# Editing an antibody against a Diversispora HMG box protein

The target is an HMG box domain-containing protein from Diversispora.

Target sequence: MDLQTRANNLLINLNIHPPPNIENVINSKNFKKSSRRHGNYTGFKLLRFNVANKSKLLGENNPFIISKISNFLWENSTKREKSEYIDLAKRIKALLRNKKMTIP

Starting antibody Fv, numbered sequentially along each chain: VH: QVQLVESGPEMRKPGESLKISCKTSGYTFGDFYVAWVRQLPGKGLQWMGIIDPDDSKPRYHPSVQGHVTMSTDSSLTTAYLQWSSLKASDTGIYYCARTNFGKPKEKGRQSWGQGTLVTVSS VL: DIQLTQSPDSLAVSLGERATINCKSSQSDEDDLSILLMIAWYQHKSGQPPKLLFFWGSNRASGVSDRFSGSGSGTDFTLTIDNLQAEDVALYYCQHLGARSSNFGQGTKLEIK

Computed backbone of the complex, before any changes:
């Protein structure tokens, strides 16, 4: 099965709006590994994270496919849909900053 | 049931203004783009642009940029296409459509208005 | 922007025979969507809005006869109509389904021979 067919099949089966709740994100194993880098959390990065997780559950692990699907889904998301991911990113940043401030 | 109902046919002279409408129902207006597509006499379908109902900034095809204005009114669940100064070359049929192929749960679901005939002649 | 070129511009096919319409897309050096180059197909009859036939290459829209098939990959896509019927006389368009622009091909006129 070629890459374009795999990508199209993934698009048919993915449901990534609305974003996952904050607890499911911050407690996931994959997020905890990525948060070690303390990268800039953007709405797009959280959408890509959700795409990657759901794609793996559907049996797709190819990072090239996941990246292209994520770009496509973000570019085709409405302002409201993007704002939900952007707001989630803001909430995660605030939560992580608050944990740093409260850890002895 | 998703429906898009366009305003009726319009006859105008060059230089006149016009605003046509696309009244939507059967779905949450803010969740989907509205696209405008036209067919000029003897020509094929031309994508004119899209507007996100929650976004104040529509995206236009270069051939109509600066000539038309797309807008929405969320309280009326209505999209608009507007000219401040019509040209004879604007004569054609104008369709609105709800489409967002980036939403997996709405896979291939499109709904089209019936078309608005706009005639611009001396 | 993705540009679409259809071939032929018109064709005449006998009733009951197969019609084949091709669509070739450009590849933009600015467009990182080559793997996701998404083609939709439309039938457009006079006095009606366009009717979606296929989306994302080969995915059939609801209510479209199984005599129609969409295929292809990369930059080359094909709409095939088997057992041609009189009601299939129409203009046919491919469209690139882009995030911010969605250009149509120039159209193909299908007639009965």
């Amino acid at each position: 099965m070629d890459l374009q067919t795999r990508a199209n099949n993934l698009l048919i089966n993915l449901n990534i709006h609305p974003p996952p709740n904050i607890e499911n994100v911050i407690n996931s194993k994959n997020f905890k590994k990525s948060s070690r880098r303390h990268g800039n959390y953007t709405g797009f990065k959280l959408l890509r994270f959700n795409v990657a997780n759901k794609s793996k559950l559907l049996g797709e692990n190819n990072p090239f496919i996941i990246s292209k699907i994520s770009n496509f889904l973000w570019e085709n998301s409405t302002k409201r849909e993007k704002s939900e991911y952007i707001d989630l990113a803001k909430r995660i940043k605030a939560l992580l900053r608050n944990k740093k401030m409260t850890i002895p | 049931q998703v429906q898009l109902v366009e305003s009726g046919p319009e006859m105008r002279k060059p230089g006149e203004s016009l605003k046509i409408s696309c009244k939507t129902s059967g779905y949450t207006f803010g969740d989907f783009y509205v696209a405008w597509v036209r067919q000029l006499p003897g020509k094929g379908l031309q994508w004119m642009g899209i507007i996100d109902p929650d976004d104040s900034k529509p995206r236009y095809h270069p051939s109509v940029q600066g000539h038309v204005t797309m807008s929405t009114d969320s309280s009326l669940t209505t999209a608009y296409l507007q000219w401040s100064s019509l040209k004879a070359s604007d004569t054609g049929i104008y369709y609105c459509a709800r489409t967002n192929f980036g939403k997996p749960k709405e896979k291939g679901r499109q709904s089209w208005g019936q078309g608005t005939l706009v005639t611009v002649s001396s | 922007d993705i540009q679409l070129t259809q071939s032929p511009d018109s064709l005449a096919v006998s009733l009951g025979e197969r019609a084949t319409i091709n669509c070739k897309s450009s590849q933009s050096d600015e467009d990182d969507l080559s793997i996701l180059l998404m083609i939709a197909w439309y039938q457009h009859k006079s006095g009606q809005p366009p009717k979606l036939l296929f989306f994302w290459g080969s995915n059939r829209a609801s209510g479209v006869s199984d005599r129609f098939s969409g295929s292809g990959s990369g930059t080359d896509f094909t709409l095939t109509i088997d057992n041609l019927q009189a009601e299939d006389v129409a203009l046919y368009y491919c469209q690139h389904l882009g995030a911010r622009s969605s250009n149509f091909g120039q159209g193909t006129k299908l007639e009965i021979k």

All structures and binding effects here are computed predictions, not experimental results.

## Variant 1

Problem: The starting design, the first parent, has no reliable modelled position on the target, so its contacts are unknown. What follows from heavy Asn100Arg in CDR-H3 with light Asp32Ser/Ile35Leu in CDR-L1?

Solution: The edits are predicted to be tolerated, with no real change. Placement remains uncertain, leaving no contacts to interpret. The parent stays.

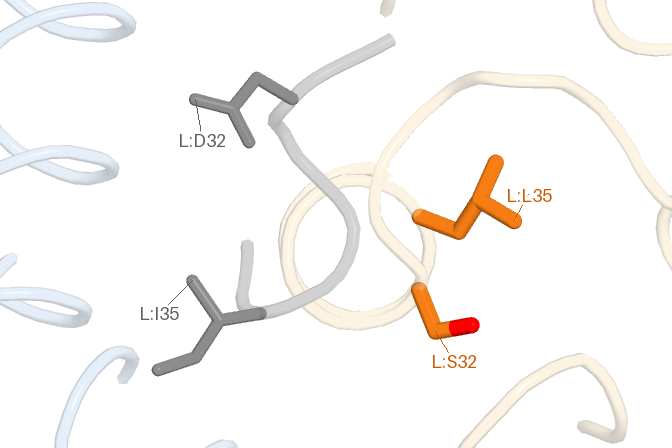
Light Asp32Ser/Ile35Leu, with the old binder overlaid on the new pose, shows old side chains in gray and new in orange; target residues, blue in these close-ups, are too distant to appear. Only one of the repeated predictions is pictured each time, with dashes for its possible hydrogen bonds; the text follows the consensus of the predictions, so the two can differ.

## Variant 2

Problem: Light Asn59, in CDR-L2, has no assignable partner either. How does Asn59Thr fare?

Solution: It comes out ahead in the prediction and becomes the parent. Light Thr59 hydrogen-bonds to target Asn8, on a helix. Its short, hydroxyl-bearing side chain may fit this spot better than an amide does.

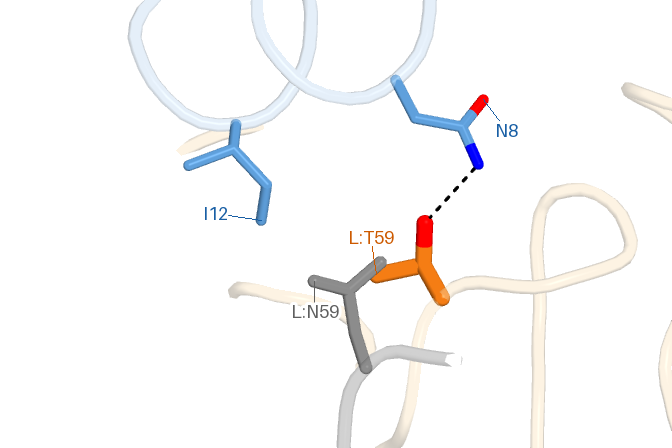
Light Asn59Thr with target Asn8 and Ile12.

## Variant 3

Problem: Light Thr59 hydrogen-bonds to target Asn8. What does Thr59Leu do?

Solution: The edit is predicted to be damaging, so threonine stays. The antibody's placement becomes uncertain again, plausibly because leucine is bulkier and its side chain cannot hydrogen-bond.

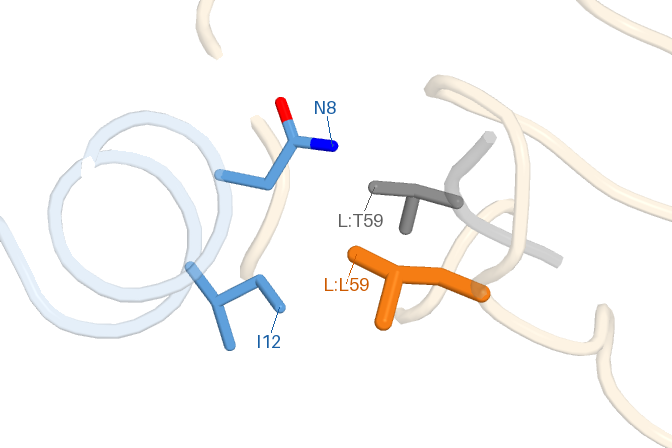
Light Thr59Leu with target Asn8 and Ile12.

## Variant 4

Problem: Heavy Phe101, in CDR-H3, grazes target Phe72. What is the effect of Phe101Leu?

Solution: This variant comes out far ahead in the prediction and is the new parent. Heavy Leu101 only brushes target Phe72 and Asn76, but contacts appear elsewhere: a hydrogen bond from the heavy Gly30 backbone to target Thr78, light Leu37 against target Leu11, and a salt bridge between light Arg100 and target Glu75. The smaller hydrophobic side chain probably lets both chains settle against the target.

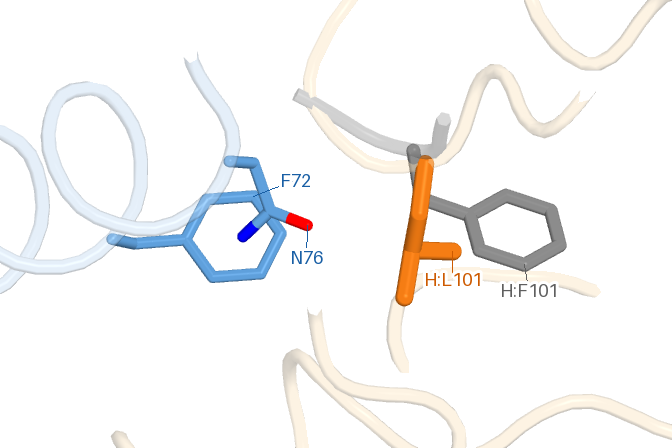
Heavy Phe101Leu with target Phe72 and Asn76.

## Variant 5

Problem: Light Phe55, a framework residue, lightly touches target Ile12. How does Phe55Ile compare?

Solution: It falls behind in the prediction and is dropped. Light Ile55 makes no lasting target contact, and light Leu37 leaves target Leu11. The ring may supply reach or support neighbouring loops.

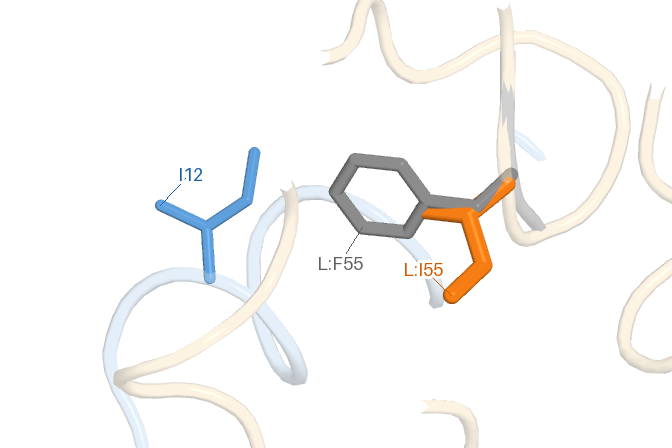
Light Phe55Ile with target Ile12.

## Variant 6

Problem: The heavy Gly30 backbone (CDR-H1) hydrogen-bonds to target Thr78. Heavy Asp52 (CDR-H2) rests against Thr78 and bonds to the target Lys79 backbone, while heavy Lys105 (CDR-H3) lies against target Asn15. What happens with Gly30Asp/Asp52Tyr/Lys105Glu?

Solution: The combination is predicted to be severely damaging, and the parent stays. Heavy Asp30 and Glu105 hold no contacts, and Tyr52 merely skims target Asn76. Heavy Asp55 loses its salt bridge to target Lys79, and heavy Pro104 leaves target Leu14. Separate patches loosen, but this variant cannot apportion the blame.

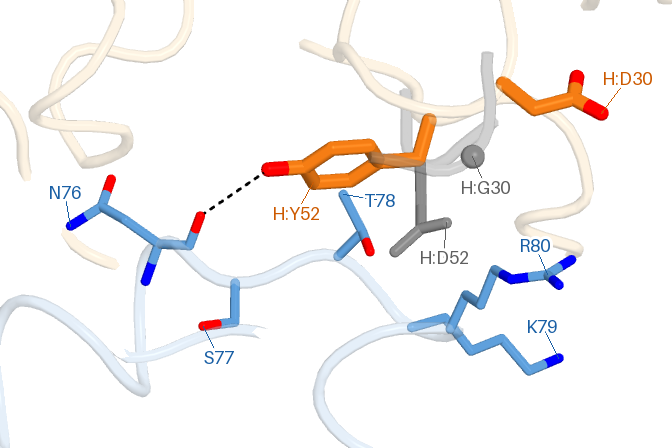
Heavy Gly30Asp/Asp52Tyr with target Asn76 through Arg80.

## Variant 7

Problem: The parent's light Thr59 still hydrogen-bonds to target Asn8. What does Thr59Pro bring?

Solution: Proline comes out behind in the prediction and is not kept. It makes no steady contact, and the antibody shifts. New packing by heavy Leu101 and light Leu36 accompanies losses at target Ile12, Leu14 and Phe64. Like leucine, proline lacks the hydroxyl that seems to help here.

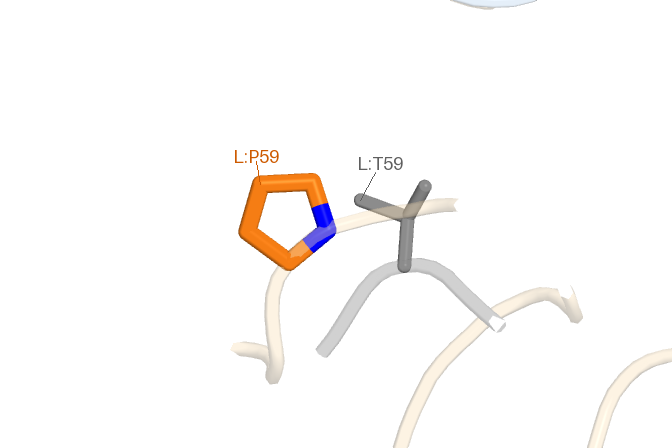
Light Thr59Pro, with the old binder overlaid on the new pose and no target residue near enough to draw.

## Variant 8

Problem: Heavy Asp31 (CDR-H1) forms a salt bridge with target Arg80 but lies near the like-charged target Glu81. In CDR-L1, light Leu37 nestles against target Leu11 and Phe72, and light Met38 grazes Phe72. How does heavy Asp31Phe with light Leu37Tyr/Met38Leu fare?

Solution: It lands far behind in the prediction, and the parent stays. The model can no longer place the antibody reliably. The missing charge pair or crowding by the new rings could be responsible, but no edit is isolated.

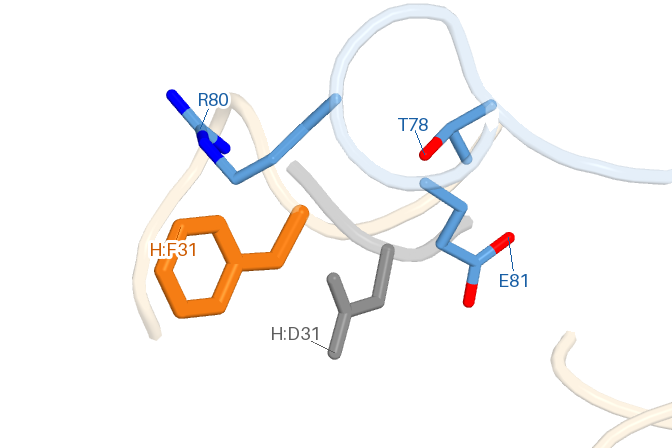
Heavy Asp31Phe with target Thr78, Arg80 and Glu81.

## Variant 9

Problem: Light Ser58, in CDR-L2, hydrogen-bonds to target Asn8. What does Ser58Gln change?

Solution: The edit is predicted to be tolerated, with no clear gain, so the parent stays. Light Gln58 bonds to target Thr5 instead. Light Trp56 leaves target Asn8, while heavy Lys107 gains a bond to the target Ile12 backbone. These exchanges seem to cancel out.

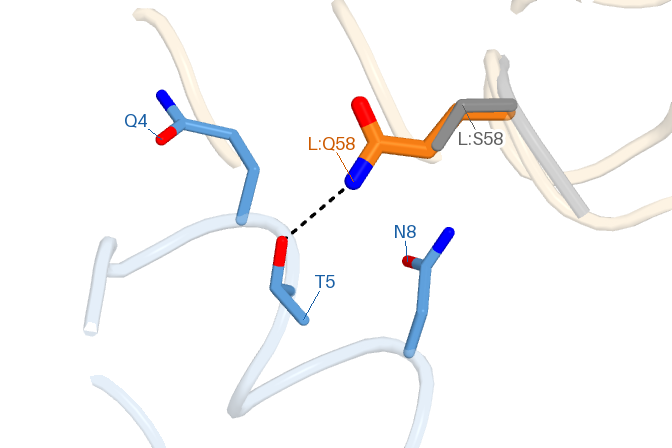
Light Ser58Gln with target Gln4, Thr5 and Asn8.

## Variant 10

Problem: Light Ala99, in CDR-L3, brushes target Glu75 and Asn76. What follows from Ala99Ile?

Solution: The prediction puts this variant behind, and alanine stays. Light Ile99 presses against target Glu75, but heavy Lys105 leaves target Asn15. Hydrophobic bulk beside a carboxylate probably offers little and may nudge the antibody away elsewhere.

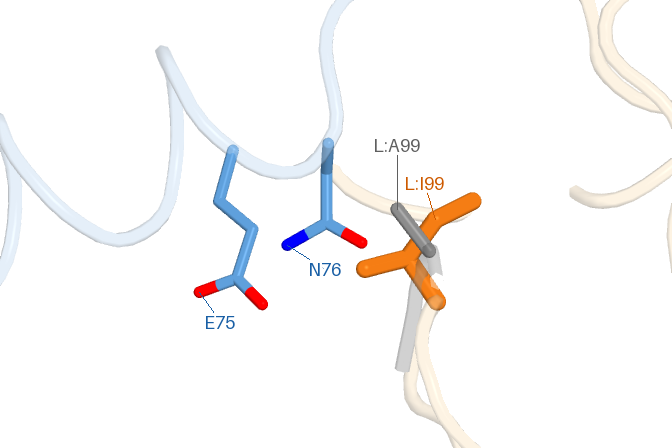
Light Ala99Ile with target Glu75 and Asn76.

## Variant 11

Problem: Light Asp31, in CDR-L1, lies against target Phe64 and Lys68 and forms a salt bridge with that lysine. How does Asp31Gln do?

Solution: It is predicted to be highly damaging and is discarded. Light Gln31 has no stable partner. Although heavy Leu101 gains packing against target Asn76, contacts with target Gln4 and Ile12 disappear, as does heavy Asp55's salt bridge to target Lys79. The negative charge likely anchors this loop in the parent's pose.

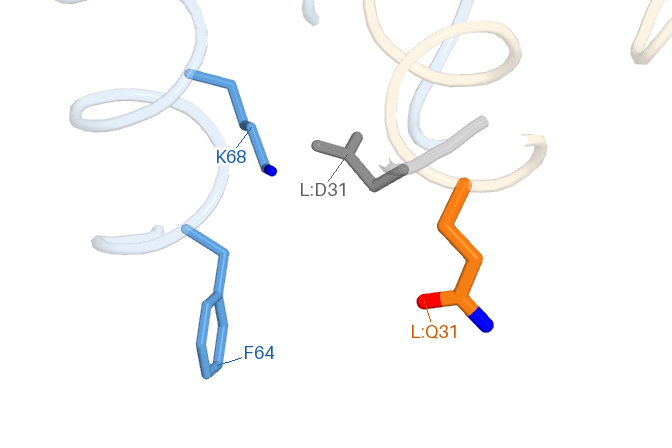
Light Asp31Gln with target Phe64 and Lys68.

## Variant 12

Problem: Heavy Lys105 lies against target Asn15. What does Lys105Glu do on its own?

Solution: Far behind in the prediction, this variant leaves the parent in place. Heavy Glu105 only grazes target Leu14, and light Leu37 leaves target Leu11, though heavy Lys107 gains a bond to the target Ile12 backbone. This edit alone could account for variant 6, without clearing its companions. No salt bridge is lost, so the contacts do not fully explain the size of the drop.

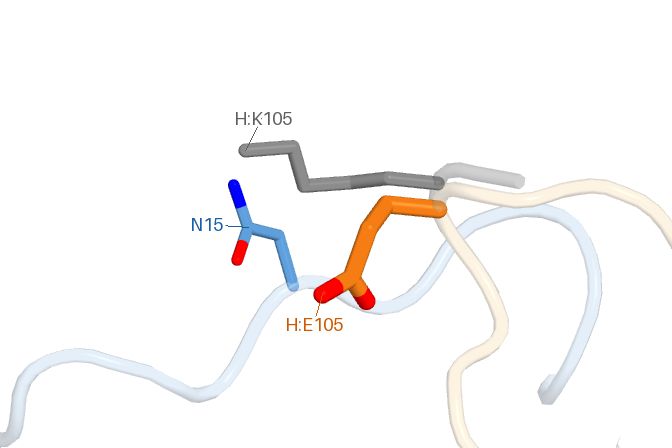
Heavy Lys105Glu with target Asn15.

## Variant 13

Problem: Heavy Tyr33, in CDR-H1, lies across target Asn76, Ser77 and Thr78 and hydrogen-bonds to the Ser77 backbone. What is the effect of Tyr33Asp?

Solution: A strongly damaging effect is predicted, so tyrosine stays. Heavy Asp33 just reaches target Thr78, which loses its contacts with heavy Gly30 and Asp52. A new salt bridge between heavy Asp54 and target Arg80 does not compensate. Aspartate is probably too small to cover this stretch between helices.

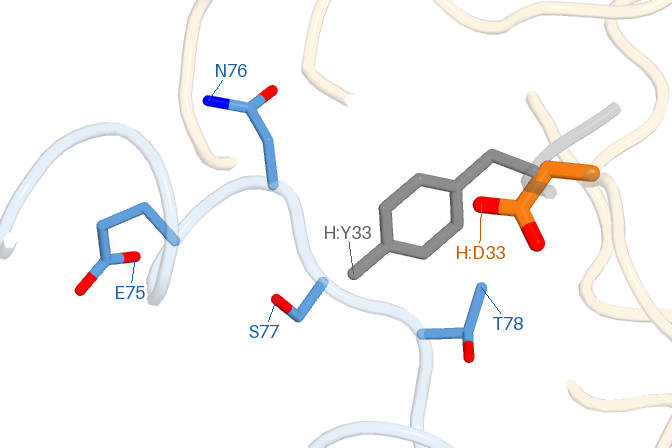
Heavy Tyr33Asp with target Glu75 through Thr78.

## Variant 14

Problem: Heavy Asp54 (CDR-H2) skims target Lys79 and Arg80. In CDR-H3, heavy Gly102 brushes target Phe72, Leu73 and Asn76, while Gly108 has no steady partner. How does Asp54Gly/Gly102Thr/Gly108Gln compare?

Solution: The set is predicted to be advantageous and becomes the parent. Heavy Thr102 fits against target Leu73, Asn76 and Ser77, Gly54 grazes target Lys79, and Gln108 stays unengaged.

The antibody shifts: heavy Thr28 meets target Arg80, heavy Tyr33 bonds to the target Asn76 backbone, and heavy Asn100 bonds to target Glu81. The heavy Asp55 salt bridge is lost, along with some CDR-H3 packing at target Leu11 and Asn15. Threonine may fill space that glycine left empty, but the credit belongs to the set.

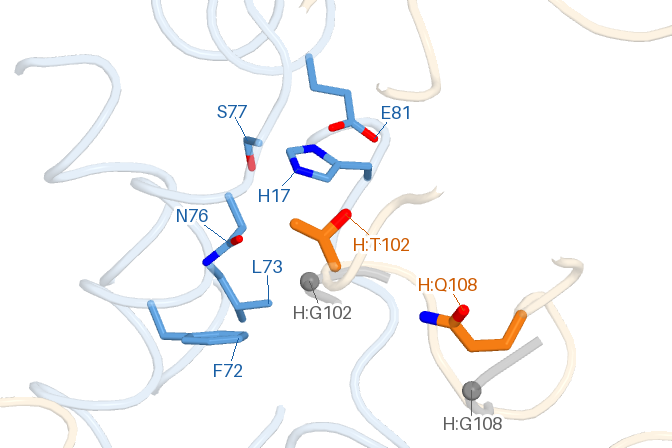
Heavy Gly102Thr/Gly108Gln with target His17, Phe72, Leu73, Asn76, Ser77 and Glu81.

## Variant 15

Problem: Heavy Pro104 (CDR-H3) rests along target Asn13, Leu14 and Asn15. Light Ile35 sits against target Leu3, Ala7, Phe64 and Lys68, and the light Leu37 backbone hydrogen-bonds to target Gln4. What happens with heavy Pro104Glu and light Ile35Leu/Leu37Phe?

Solution: The variant comes out far behind in the prediction and is set aside. Heavy Glu104 keeps only target Asn15. Light Leu35 grazes target Gln4 and Lys68, light Phe37 grazes target Gln4 and Asn8, and heavy Thr28 leaves target Arg80. Poorer shape matching is a likely cause, though individual effects are unresolved.

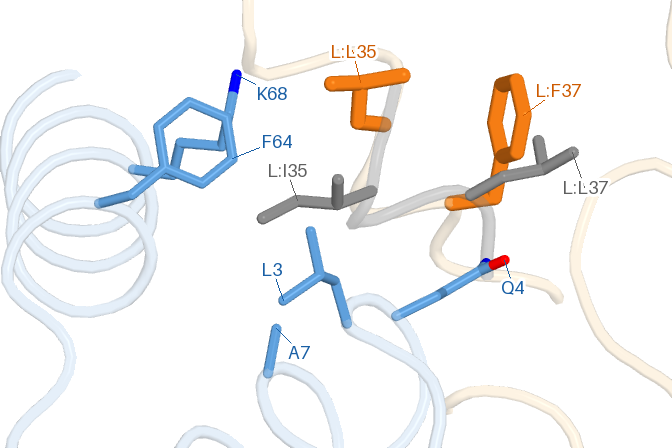
Light Ile35Leu/Leu37Phe with target Leu3, Gln4, Ala7, Phe64 and Lys68.

## Variant 16

Problem: Heavy Asp52 rests against target Thr78 and Lys79, bonding to the latter's backbone. Heavy Leu101 sits against target Phe72 and Asn76, and light Gly98 (CDR-L3) brushes Asn76. How does heavy Asp52Tyr/Leu101Phe with light Gly98Phe fare?

Solution: These edits are predicted to be very damaging, and the parent stays. Heavy Tyr52 spans target Thr78 to Arg80 and bonds to the Arg80 backbone, light Phe98 meets target Glu75, and heavy Phe101 only skims target Phe72. The antibody shifts, gaining CDR-L1 packing but losing CDR-H1 contacts with target Asn76, Thr78 and Arg80. Added bulk may displace it, consistent with variant 4, although no edit is isolated here.

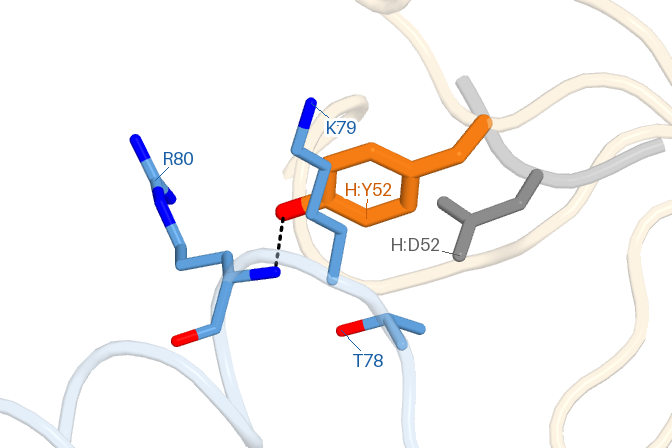
Heavy Asp52Tyr with target Thr78, Lys79 and Arg80.

## The resulting design

Variant 14 is the best overall, carrying light Asn59Thr and heavy Asp54Gly/Phe101Leu/Gly102Thr/Gly108Gln. It comes out far ahead of the starting design in the prediction, with a confidently modelled interface.

Final sequences: VH: QVQLVESGPEMRKPGESLKISCKTSGYTFGDFYVAWVRQLPGKGLQWMGIIDPGDSKPRYHPSVQGHVTMSTDSSLTTAYLQWSSLKASDTGIYYCARTNLTKPKEKQRQSWGQGTLVTVSS VL: DIQLTQSPDSLAVSLGERATINCKSSQSDEDDLSILLMIAWYQHKSGQPPKLLFFWGSTRASGVSDRFSGSGSGTDFTLTIDNLQAEDVALYYCQHLGARSSNFGQGTKLEIK

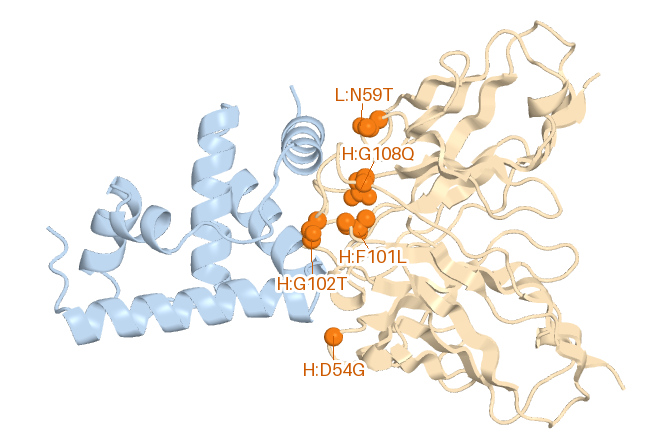
The final complex, with the target pale blue, the binder pale orange and side chains that differ from the start as orange spheres.

## What the predictions favor

Along target Asn76 to Glu81, the predictions favor broad coverage and polar partners. Heavy Tyr33 supplies a ring and hydrogen bonds to the target backbone, supported by heavy Gly30 and Asp52. Charges are complementary: heavy Asp31 pairs with target Arg80, and heavy Lys103 with target Glu81.

Around target Phe72 and Leu73, modest side chains are favored: leucine at heavy 101 and, with less direct evidence, threonine at heavy 102. Heavy Pro104 and Lys105 cover target Ile12 to Asn15. The light chain brings hydrophobic side chains to the helices, with Ile35 against target Leu3, Ala7 and Phe64, Leu36 against target Phe72, and Met38 and Trp56 against target Leu11.

Threonine at light 59 and aspartate at light 31 are also favored, although their contacts belong to the earlier pose and are absent from the final interface. Light 58 accepts either polar residue tried.

The predictions argue against replacing the rings at heavy 33 and light 55 with the smaller residues tried, placing glutamate at heavy 105, or adding bulk at heavy 101 or light 99. A new local contact is a poor bargain when it loosens the rest of the modelled interface.